# Refining an antibody Fv against ComEA

The target is competence protein ComEA from Pseudomonadota, possibly a single domain of it.

Target sequence: MININTADAATLAAGLQGVGVARAEEIIRYREAYGVFSSPDELTDVKGIGQATLDRNRAVITLE

Starting Fv: VH: QVQLVQSEAEVKKPGSSVKVSCKASGGDFRVRRLSWVRQAPGQGLEWMGGIKVRRGTTNYAQKFQGRVTITADKSTSTAYMELSSLRSEDTAVYYCARRVLIEGPDSSSVEEYWGQGTLVTVSS VL: DIQMTQSPSSLSASVGDRVTITCRASQSIGNSLNWYQQKPGKAPKLLIYAASTLQSGVPSRFSGSGSGTDFTLTISSLQPEDFATYYCQQLYSGRLTFGQGTKVEIK

This is the structural model for those sequences.
Amino acid sequence: MININTADAATLAAGLQGVGVARAEEIIRYREAYGVFSSPDELTDVKGIGQATLDRNRAVITLE
Amino acid sequence: QVQLVQSEAEVKKPGSSVKVSCKASGGDFRVRRLSWVRQAPGQGLEWMGGIKVRRGTTNYAQKFQGRVTITADKSTSTAYMELSSLRSEDTAVYYCARRVLIEGPDSSSVEEYWGQGTLVTVSS
Amino acid sequence: DIQMTQSPSSLSASVGDRVTITCRASQSIGNSLNWYQQKPGKAPKLLIYAASTLQSGVPSRFSGSGSGTDFTLTISSLQPEDFATYYCQQLYSGRLTFGQGTKVEIK
């Protein structure tokens, strides 16, 4: 399970398929700007993460 | 630039409600977090709640849970904060604040914009 | 809700002094901390986000440090325009909280 509200860029990039270091850093910038993610669906608000990437990773995503 | 323009000052009686508006111009309103923050005379800043506008997700400070409602109208780029059951201690300046990520070629940076404030006075 | 405690509540300092304001969170918040400056009659202004990242247009005499529970705002050489109240704010949880503020007065 990958906690998208606490994981660092290396953990996000290693754990999320289709997410490299650049995208992982955008996830972190998003949550630093807007606060914790309220749902996994909110990941598609991050630059460069689309629905397909979210759907591939749903099973490993946690918020807690 | 992004500008946040709030509705005019109001004088309210105890027990009534107030609805303050915050109109945003410039930038994508829908993806952003917008917060409402108040400040009573001579006091510190107090976060009341916020909304992530695209999905409509709201969070409220525990102190205001049940009395505050935050909404957004995407078509007019306007957020609203309604506070019910007003008391004299609700006399304050009410601010809206919007944070955005500004996407640059190599990285994103944070910008934050505040409205001018709306004085709400609760007196009998 | 996460409590944010600032110290001191107020201070007086001379132009050119180094000023340090601290902020303690009731639980670990990583680096999810903002610093704001507010002058009388004005809306707050973001100085620092992510604990240590200086906002664009903010003078380099302002710096932030810390992570976890203990955070510091430093003004390396206090200027007359730095007379203001400073607030920390966490955004680690969905329910944001401010510290109580620190009033900085110029002697």

Structures and changes in binding are all computed predictions, with no measurement to confirm them. Residues are numbered sequentially along each chain, and antibody positions are labelled heavy or light.

The starting design sits over a target helix, with heavy L101 against target R29, A33 and Y34. Heavy R32 and R33 also meet target Y34, while heavy K52, R54 and R55 form salt bridges with target E42 and D45. Heavy S108 hydrogen-bonds to target E26, and light N31 to target E32. This design is the current lead until a variant surpasses it.

## The central helix and the acidic patch

Given heavy R54K, R55N and L101V, the model expects greatly diminished binding. The variant cannot be placed reliably, so its contacts are unknown. Asparagine lacks the charge that heavy R55 offered target D45, and valine may be too short to cover the helix as leucine did, but the effects cannot be separated.

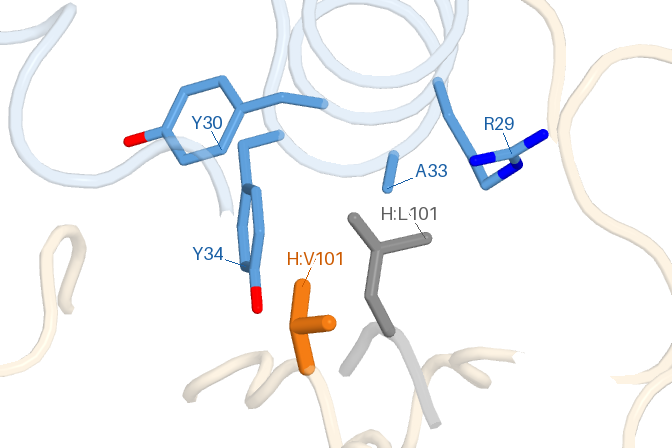
Heavy L101V near target R29, Y30, A33 and Y34, with the old side chain gray, the new one orange and target residues blue. The close-ups each come from a single predicted structure, whose polar contacts are dashed; some don't hold up in repeat predictions, and the text doesn't count them.

The model estimates that heavy R54Y and L101V with light L91M weaken binding. Again no dependable pose emerges. Tyrosine cannot keep heavy R54's salt bridge to target D45, and light L91 had rested on target G35. The recurrence of heavy L101V makes it a suspect, without isolating it.

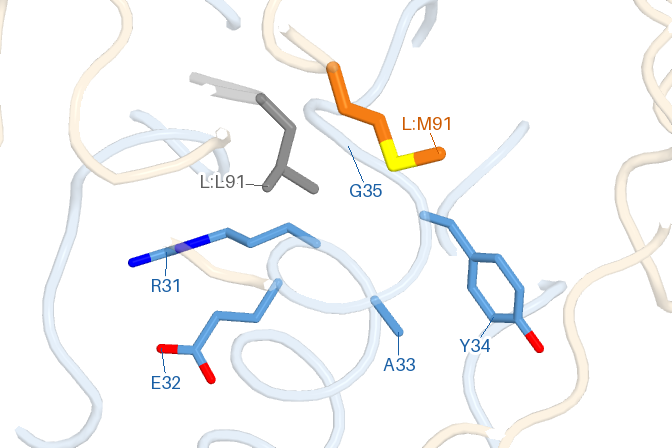
Light L91M beside target R31, E32, A33, Y34 and G35.

Heavy S108Y with light G94Y is predicted to underperform the current lead by a wide margin. Heavy S108 had hydrogen-bonded to target E26, and light G94 had just grazed target V36. Large rings may crowd these sites, though the pose is too uncertain to tell.

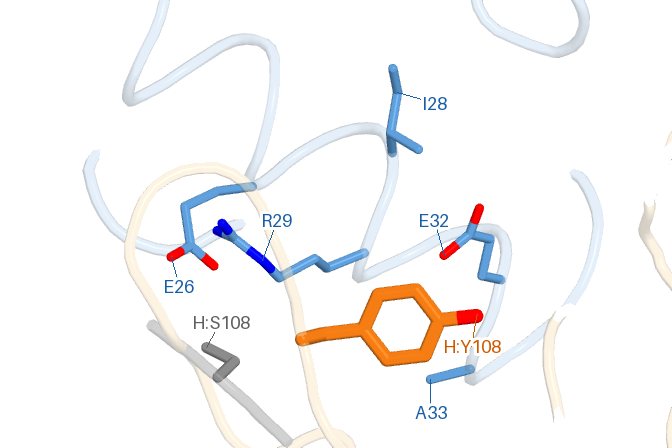
Heavy S108Y near target E26, R29 and E32, with the variant laid onto the earlier design's pose.

With heavy R33F, R55Y and V100E installed, the Fv is predicted to be a superior binder, and it becomes the current lead. Heavy F33 gives up a hydrogen bond to the backbone of target Y34 but lies against both Y34 and G35. Heavy Y55 packs against target E42, surrendering arginine's hydrogen bonds to target D41 and T44 and its salt bridge to D45. Heavy position 100 only brushes target Y34, before and after.

Elsewhere, heavy K52, G104 and S108 gain hydrogen bonds involving backbone atoms. Aromatic packing may seat the Fv better than the arginine-rich surface did: even beside an acidic patch, a salt bridge can be expendable.

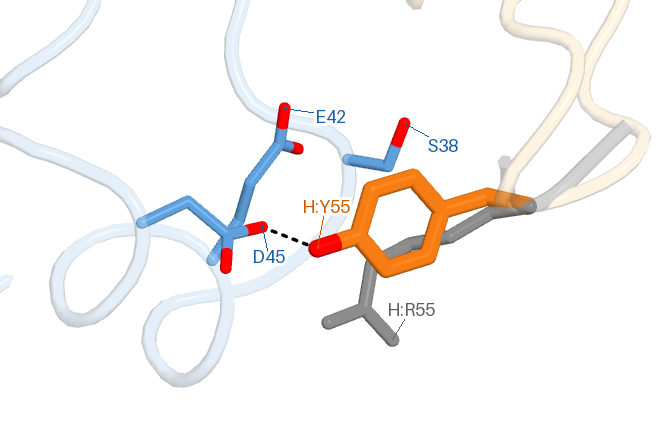
Heavy R55Y near target S38, E42 and D45, with the old binder laid onto the new pose.

The predicted consequence of heavy L101E and E103D is much weaker binding. No trustworthy pose is found. Heavy L101 had nestled among target R29, Y30, A33 and Y34, a largely nonpolar surface where a carboxylate would probably be costly to bury. The shorter aspartate may also lose heavy E103's reach to target K47.

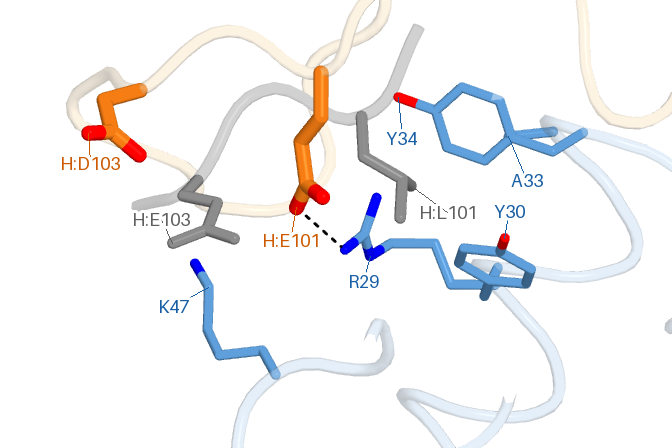
Heavy L101E and E103D with target R29, Y30, A33, Y34 and K47.

## Around target E32 and Y34

With heavy G104R and light L96W, the Fv likely ranks above the current lead as a binder, and both mutations carry forward. Heavy position 104 keeps its backbone hydrogen bond to target K47, with no evident contact from the new side chain. Light W96 reaches target E32, where leucine had no stable contact. Light S32 also settles against target E32, and light A50 against R29. The larger ring plausibly fills space between the light chain and the helix.

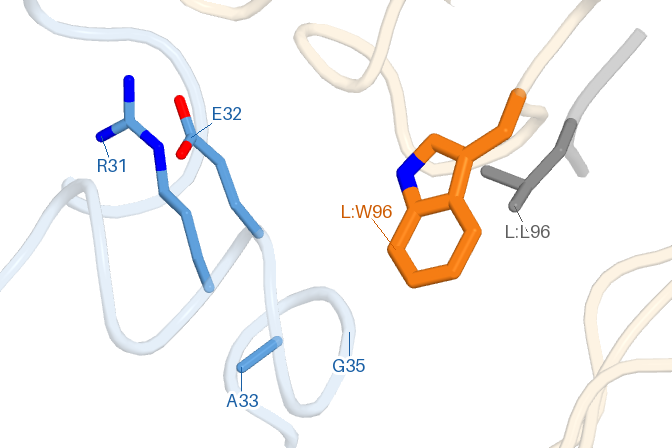
Light L96W beside target R31, E32, A33 and G35.

Given heavy R32Y and E100T with light N31Y, the model expects sharply diminished binding. Neither tyrosine holds a contact, so heavy R32's packing on target Y34 and light N31's hydrogen bond to target R29 both disappear. Heavy position 100 remains marginal. The Fv shifts, losing contacts with target G35 and S38. Aromatic rings evidently do not suit every site.

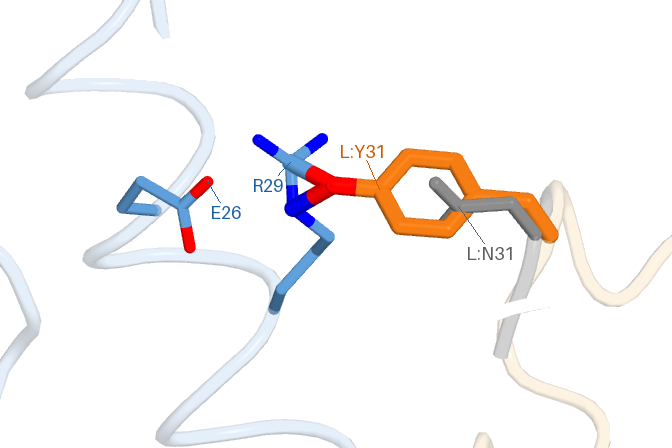
Light N31Y near target E26 and R29, with the old binder laid onto the new pose.

The model estimates that heavy F33I and E103H with light A50V reduce binding. Heavy I33 still meets target Y34 but misses G35, and heavy K52 loses its hydrogen bonds to the backbone of both. Heavy H103 stays against target K47 without glutamate's complementary charge, while light V50 touches target E32 instead of R29. A flat ring at heavy 33 may fit the end of the helix better than a branched chain.

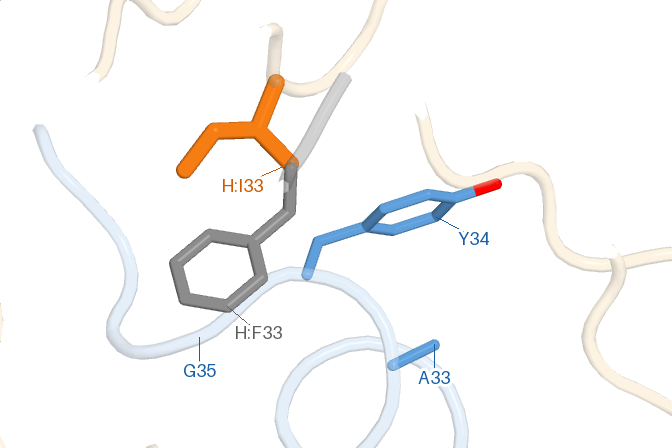
Heavy F33I beside target A33, Y34 and G35.

Heavy N59T and S107D with light S32R are predicted to fall far short of the current lead. Light R32 replaces serine's hydrogen bond to target E32 with a salt bridge and also touches I28. However, heavy S108 loses its hydrogen bonds to target E26, and light N31 its bond to R29. Heavy D107 loses serine's faint contacts, perhaps repelled by target E26, while heavy position 59 still only skims target V36. The new ion pair apparently cannot repay the disruption around it.

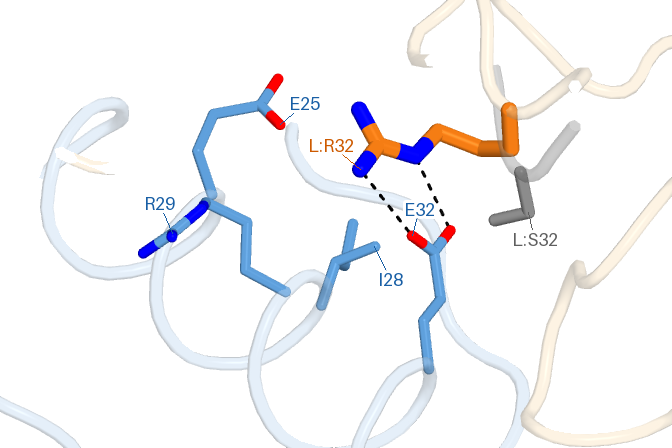
Light S32R with target E25, I28, R29 and E32.

## The target's N-terminal loop

With heavy D106E and light N31I and Y92F installed, the Fv is predicted to be an inferior binder. Both light-chain mutations remove a hydrogen-bonding group: light I31 loses target R29, and light F92 lacks the hydroxyl to bond with the backbone of target T6. Heavy E106 only grazes target E26 and K47. This edge of the site seems to reward polar groups.

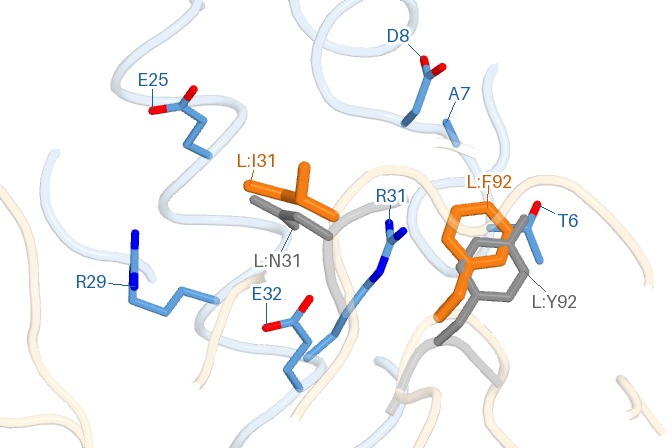
Light Y92F and N31I near target T6, D8, R29 and R31.

The computed consequence of heavy R54K and V110I with light G30Q is stronger binding, making this variant the current lead. Light Q30 reaches a loop that glycine did not engage, hydrogen-bonding to the backbone of target T6 and packing against D8. Heavy K54 preserves the salt bridge to target D45, and heavy position 110 has no lasting contact either way. Glutamine is the likeliest contributor, though it is not tested alone.

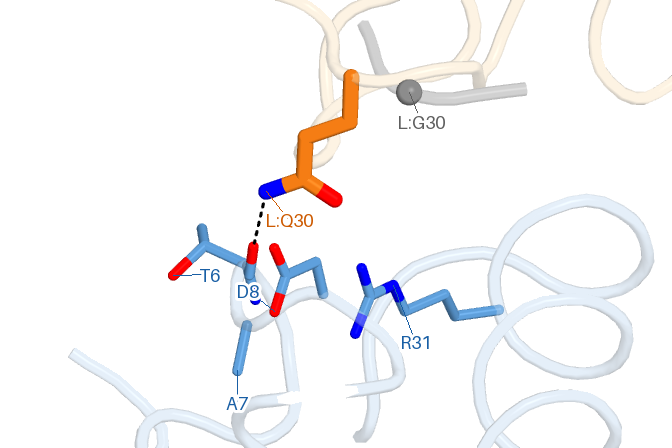
Light G30Q beside target T6, A7, D8 and R31.

## CDR-H2 and the CDR-H3 tip

With heavy R32K, K52S and T57Y, the Fv likely ranks far below the current lead as a binder. Heavy K52 had tied together the backbone of target Y34, G35 and V36 and the carboxylate of E42. Serine keeps only a faint touch on target E42. Heavy K32 picks up that salt bridge, and heavy Y57 hydrogen-bonds to target S39 instead of S38, but the pose shifts and heavy F33 leaves target Y34. Replacing the charge pair seems insufficient without the backbone bonds.

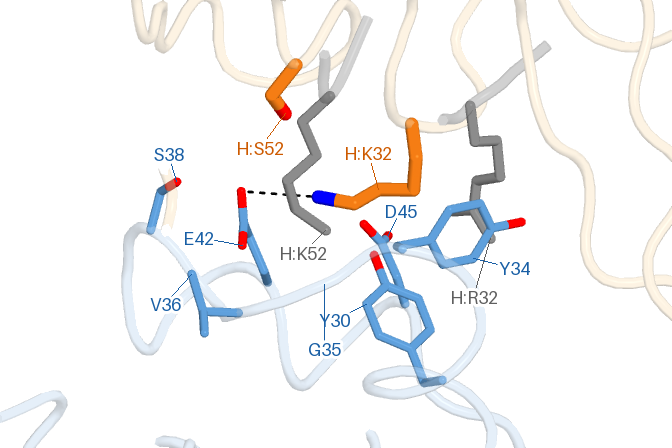
Heavy R32K and K52S with target Y30, Y34, G35, V36 and E42.

Given heavy Y55F with light Y49H and Y92S, the model expects diminished binding. The pose moves, and heavy F55 lies against target D41, E42 and D45 but leaves S38, offering those acids no hydroxyl. Light S92 is too short to keep tyrosine's packing on target T6, and light H49, in the framework, loses a slight contact with target R29. Either of the first two losses could contribute.

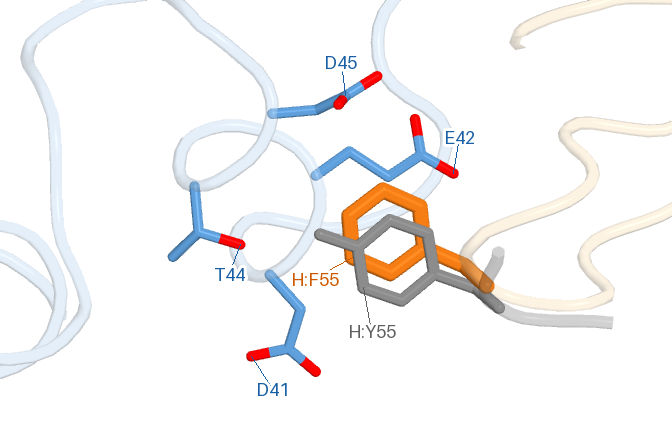
Heavy Y55F near target D41, E42, T44 and D45, with the old binder laid onto the new pose.

The model estimates that heavy D106E and S107R with light W96L greatly reduce binding. Returning to leucine removes light W96's packing on target E32 and G35, and light Q30 slips off target D8. Heavy E106 loses a faint contact with target K47, while heavy R107 presses against target R29, bringing like charges together. Any of the three mutations could contribute.

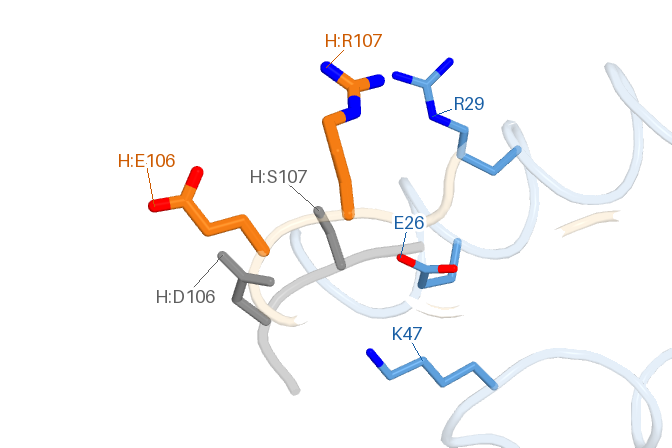
Heavy S107R and D106E near target E26, R29 and K47.

Heavy K54R and Y55R with light Q30G, all returns to starting residues, are predicted to underperform the current lead badly. Both arginines form salt bridges with target D45, and heavy R55 regains its hydrogen bonds to target D41 and T44. Yet light G30 abandons target T6 and D8, heavy K52 loses its bond to target Y34, and heavy T57 its bond to S38. Extra bonds at the acidic patch apparently do not offset a poorer fit elsewhere.

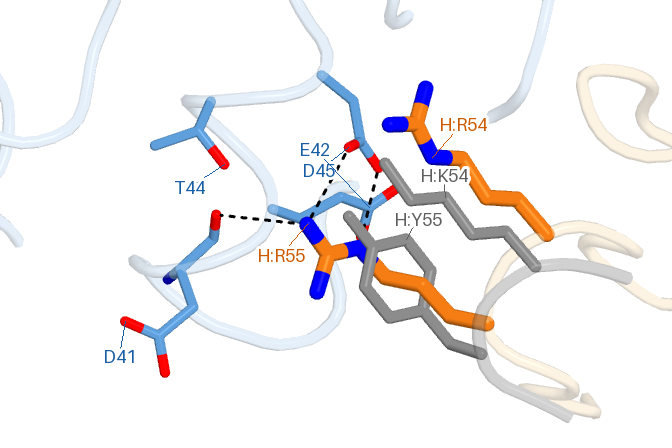
Heavy Y55R and K54R near target D41, E42, T44 and D45, with the old binder laid onto the new pose.

With heavy S107R and light L91V installed, the Fv is predicted to be a superior binder and becomes the current lead. Light V91 packs against target E32 as leucine did. Heavy R107, replacing a serine that grazed target E26 and K47, again sits near the like-charged R29. Heavy T57 gains packing on target S38, while light W96 loses its packing on E32. These contacts do not explain the gain. The result does suggest that heavy S107R was not by itself behind the earlier drop, pointing toward light W96L or heavy D106E.

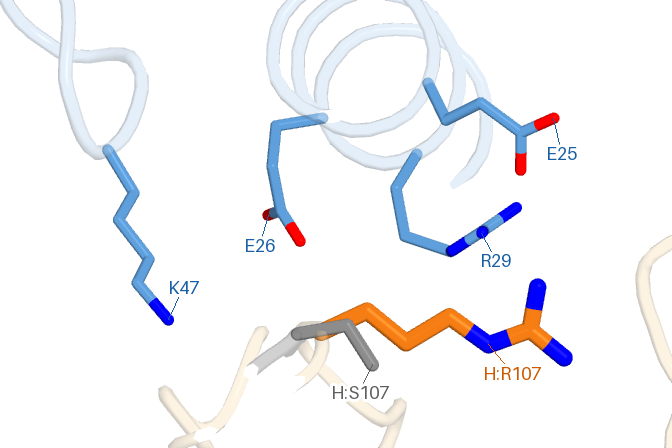
Heavy S107R with target E25, E26, R29 and K47.

## The assembled interface

This variant is the best overall, with a confidently modelled interface and far stronger predicted binding than the start. It carries heavy R33F, R54K, R55Y, V100E, G104R, S107R and V110I, and light G30Q, L91V and L96W.

Final Fv: VH: QVQLVQSEAEVKKPGSSVKVSCKASGGDFRVRFLSWVRQAPGQGLEWMGGIKVKYGTTNYAQKFQGRVTITADKSTSTAYMELSSLRSEDTAVYYCARRELIERPDRSSIEEYWGQGTLVTVSS VL: DIQMTQSPSSLSASVGDRVTITCRASQSIQNSLNWYQQKPGKAPKLLIYAASTLQSGVPSRFSGSGSGTDFTLTISSLQPEDFATYYCQQVYSGRWTFGQGTKVEIK

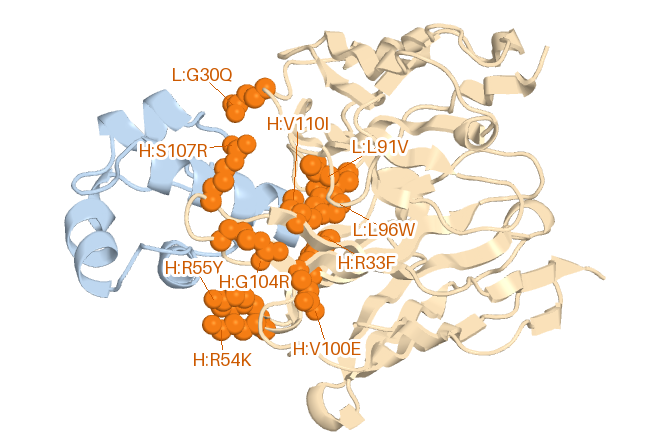
The final complex, with the target pale blue, the binder pale orange and side chains that differ from the start as orange spheres.

## What ComEA wants from a binder

Because mutations came in groups, each preference is an inference. At the centre, the predictions favor nonpolar cover for target R29, Y30, A33 and Y34, supplied by leucine at heavy 101 and phenylalanine at heavy 33. Beside it, they favor lysine at heavy 52 to link the target's G35 and V36 backbone with E42, a positive charge at heavy 54 for target D45, and tyrosine at heavy 55.

Around the rim, they favor serines at heavy 108 and light 32 for target E26 and E32, glutamate at heavy 103 beside target K47, and glutamine at light 30 with tyrosine at light 92 for the loop around target T6. Tryptophan at light 96 appears worth keeping, although its direct contacts fade in the final model.

The predictions discourage shortening or charging heavy 101, shrinking heavy 52, putting bulky rings at heavy 32 or 108, and making light 31 hydrophobic. They also discourage adding salt bridges at the expense of the surrounding packing and hydrogen bonds.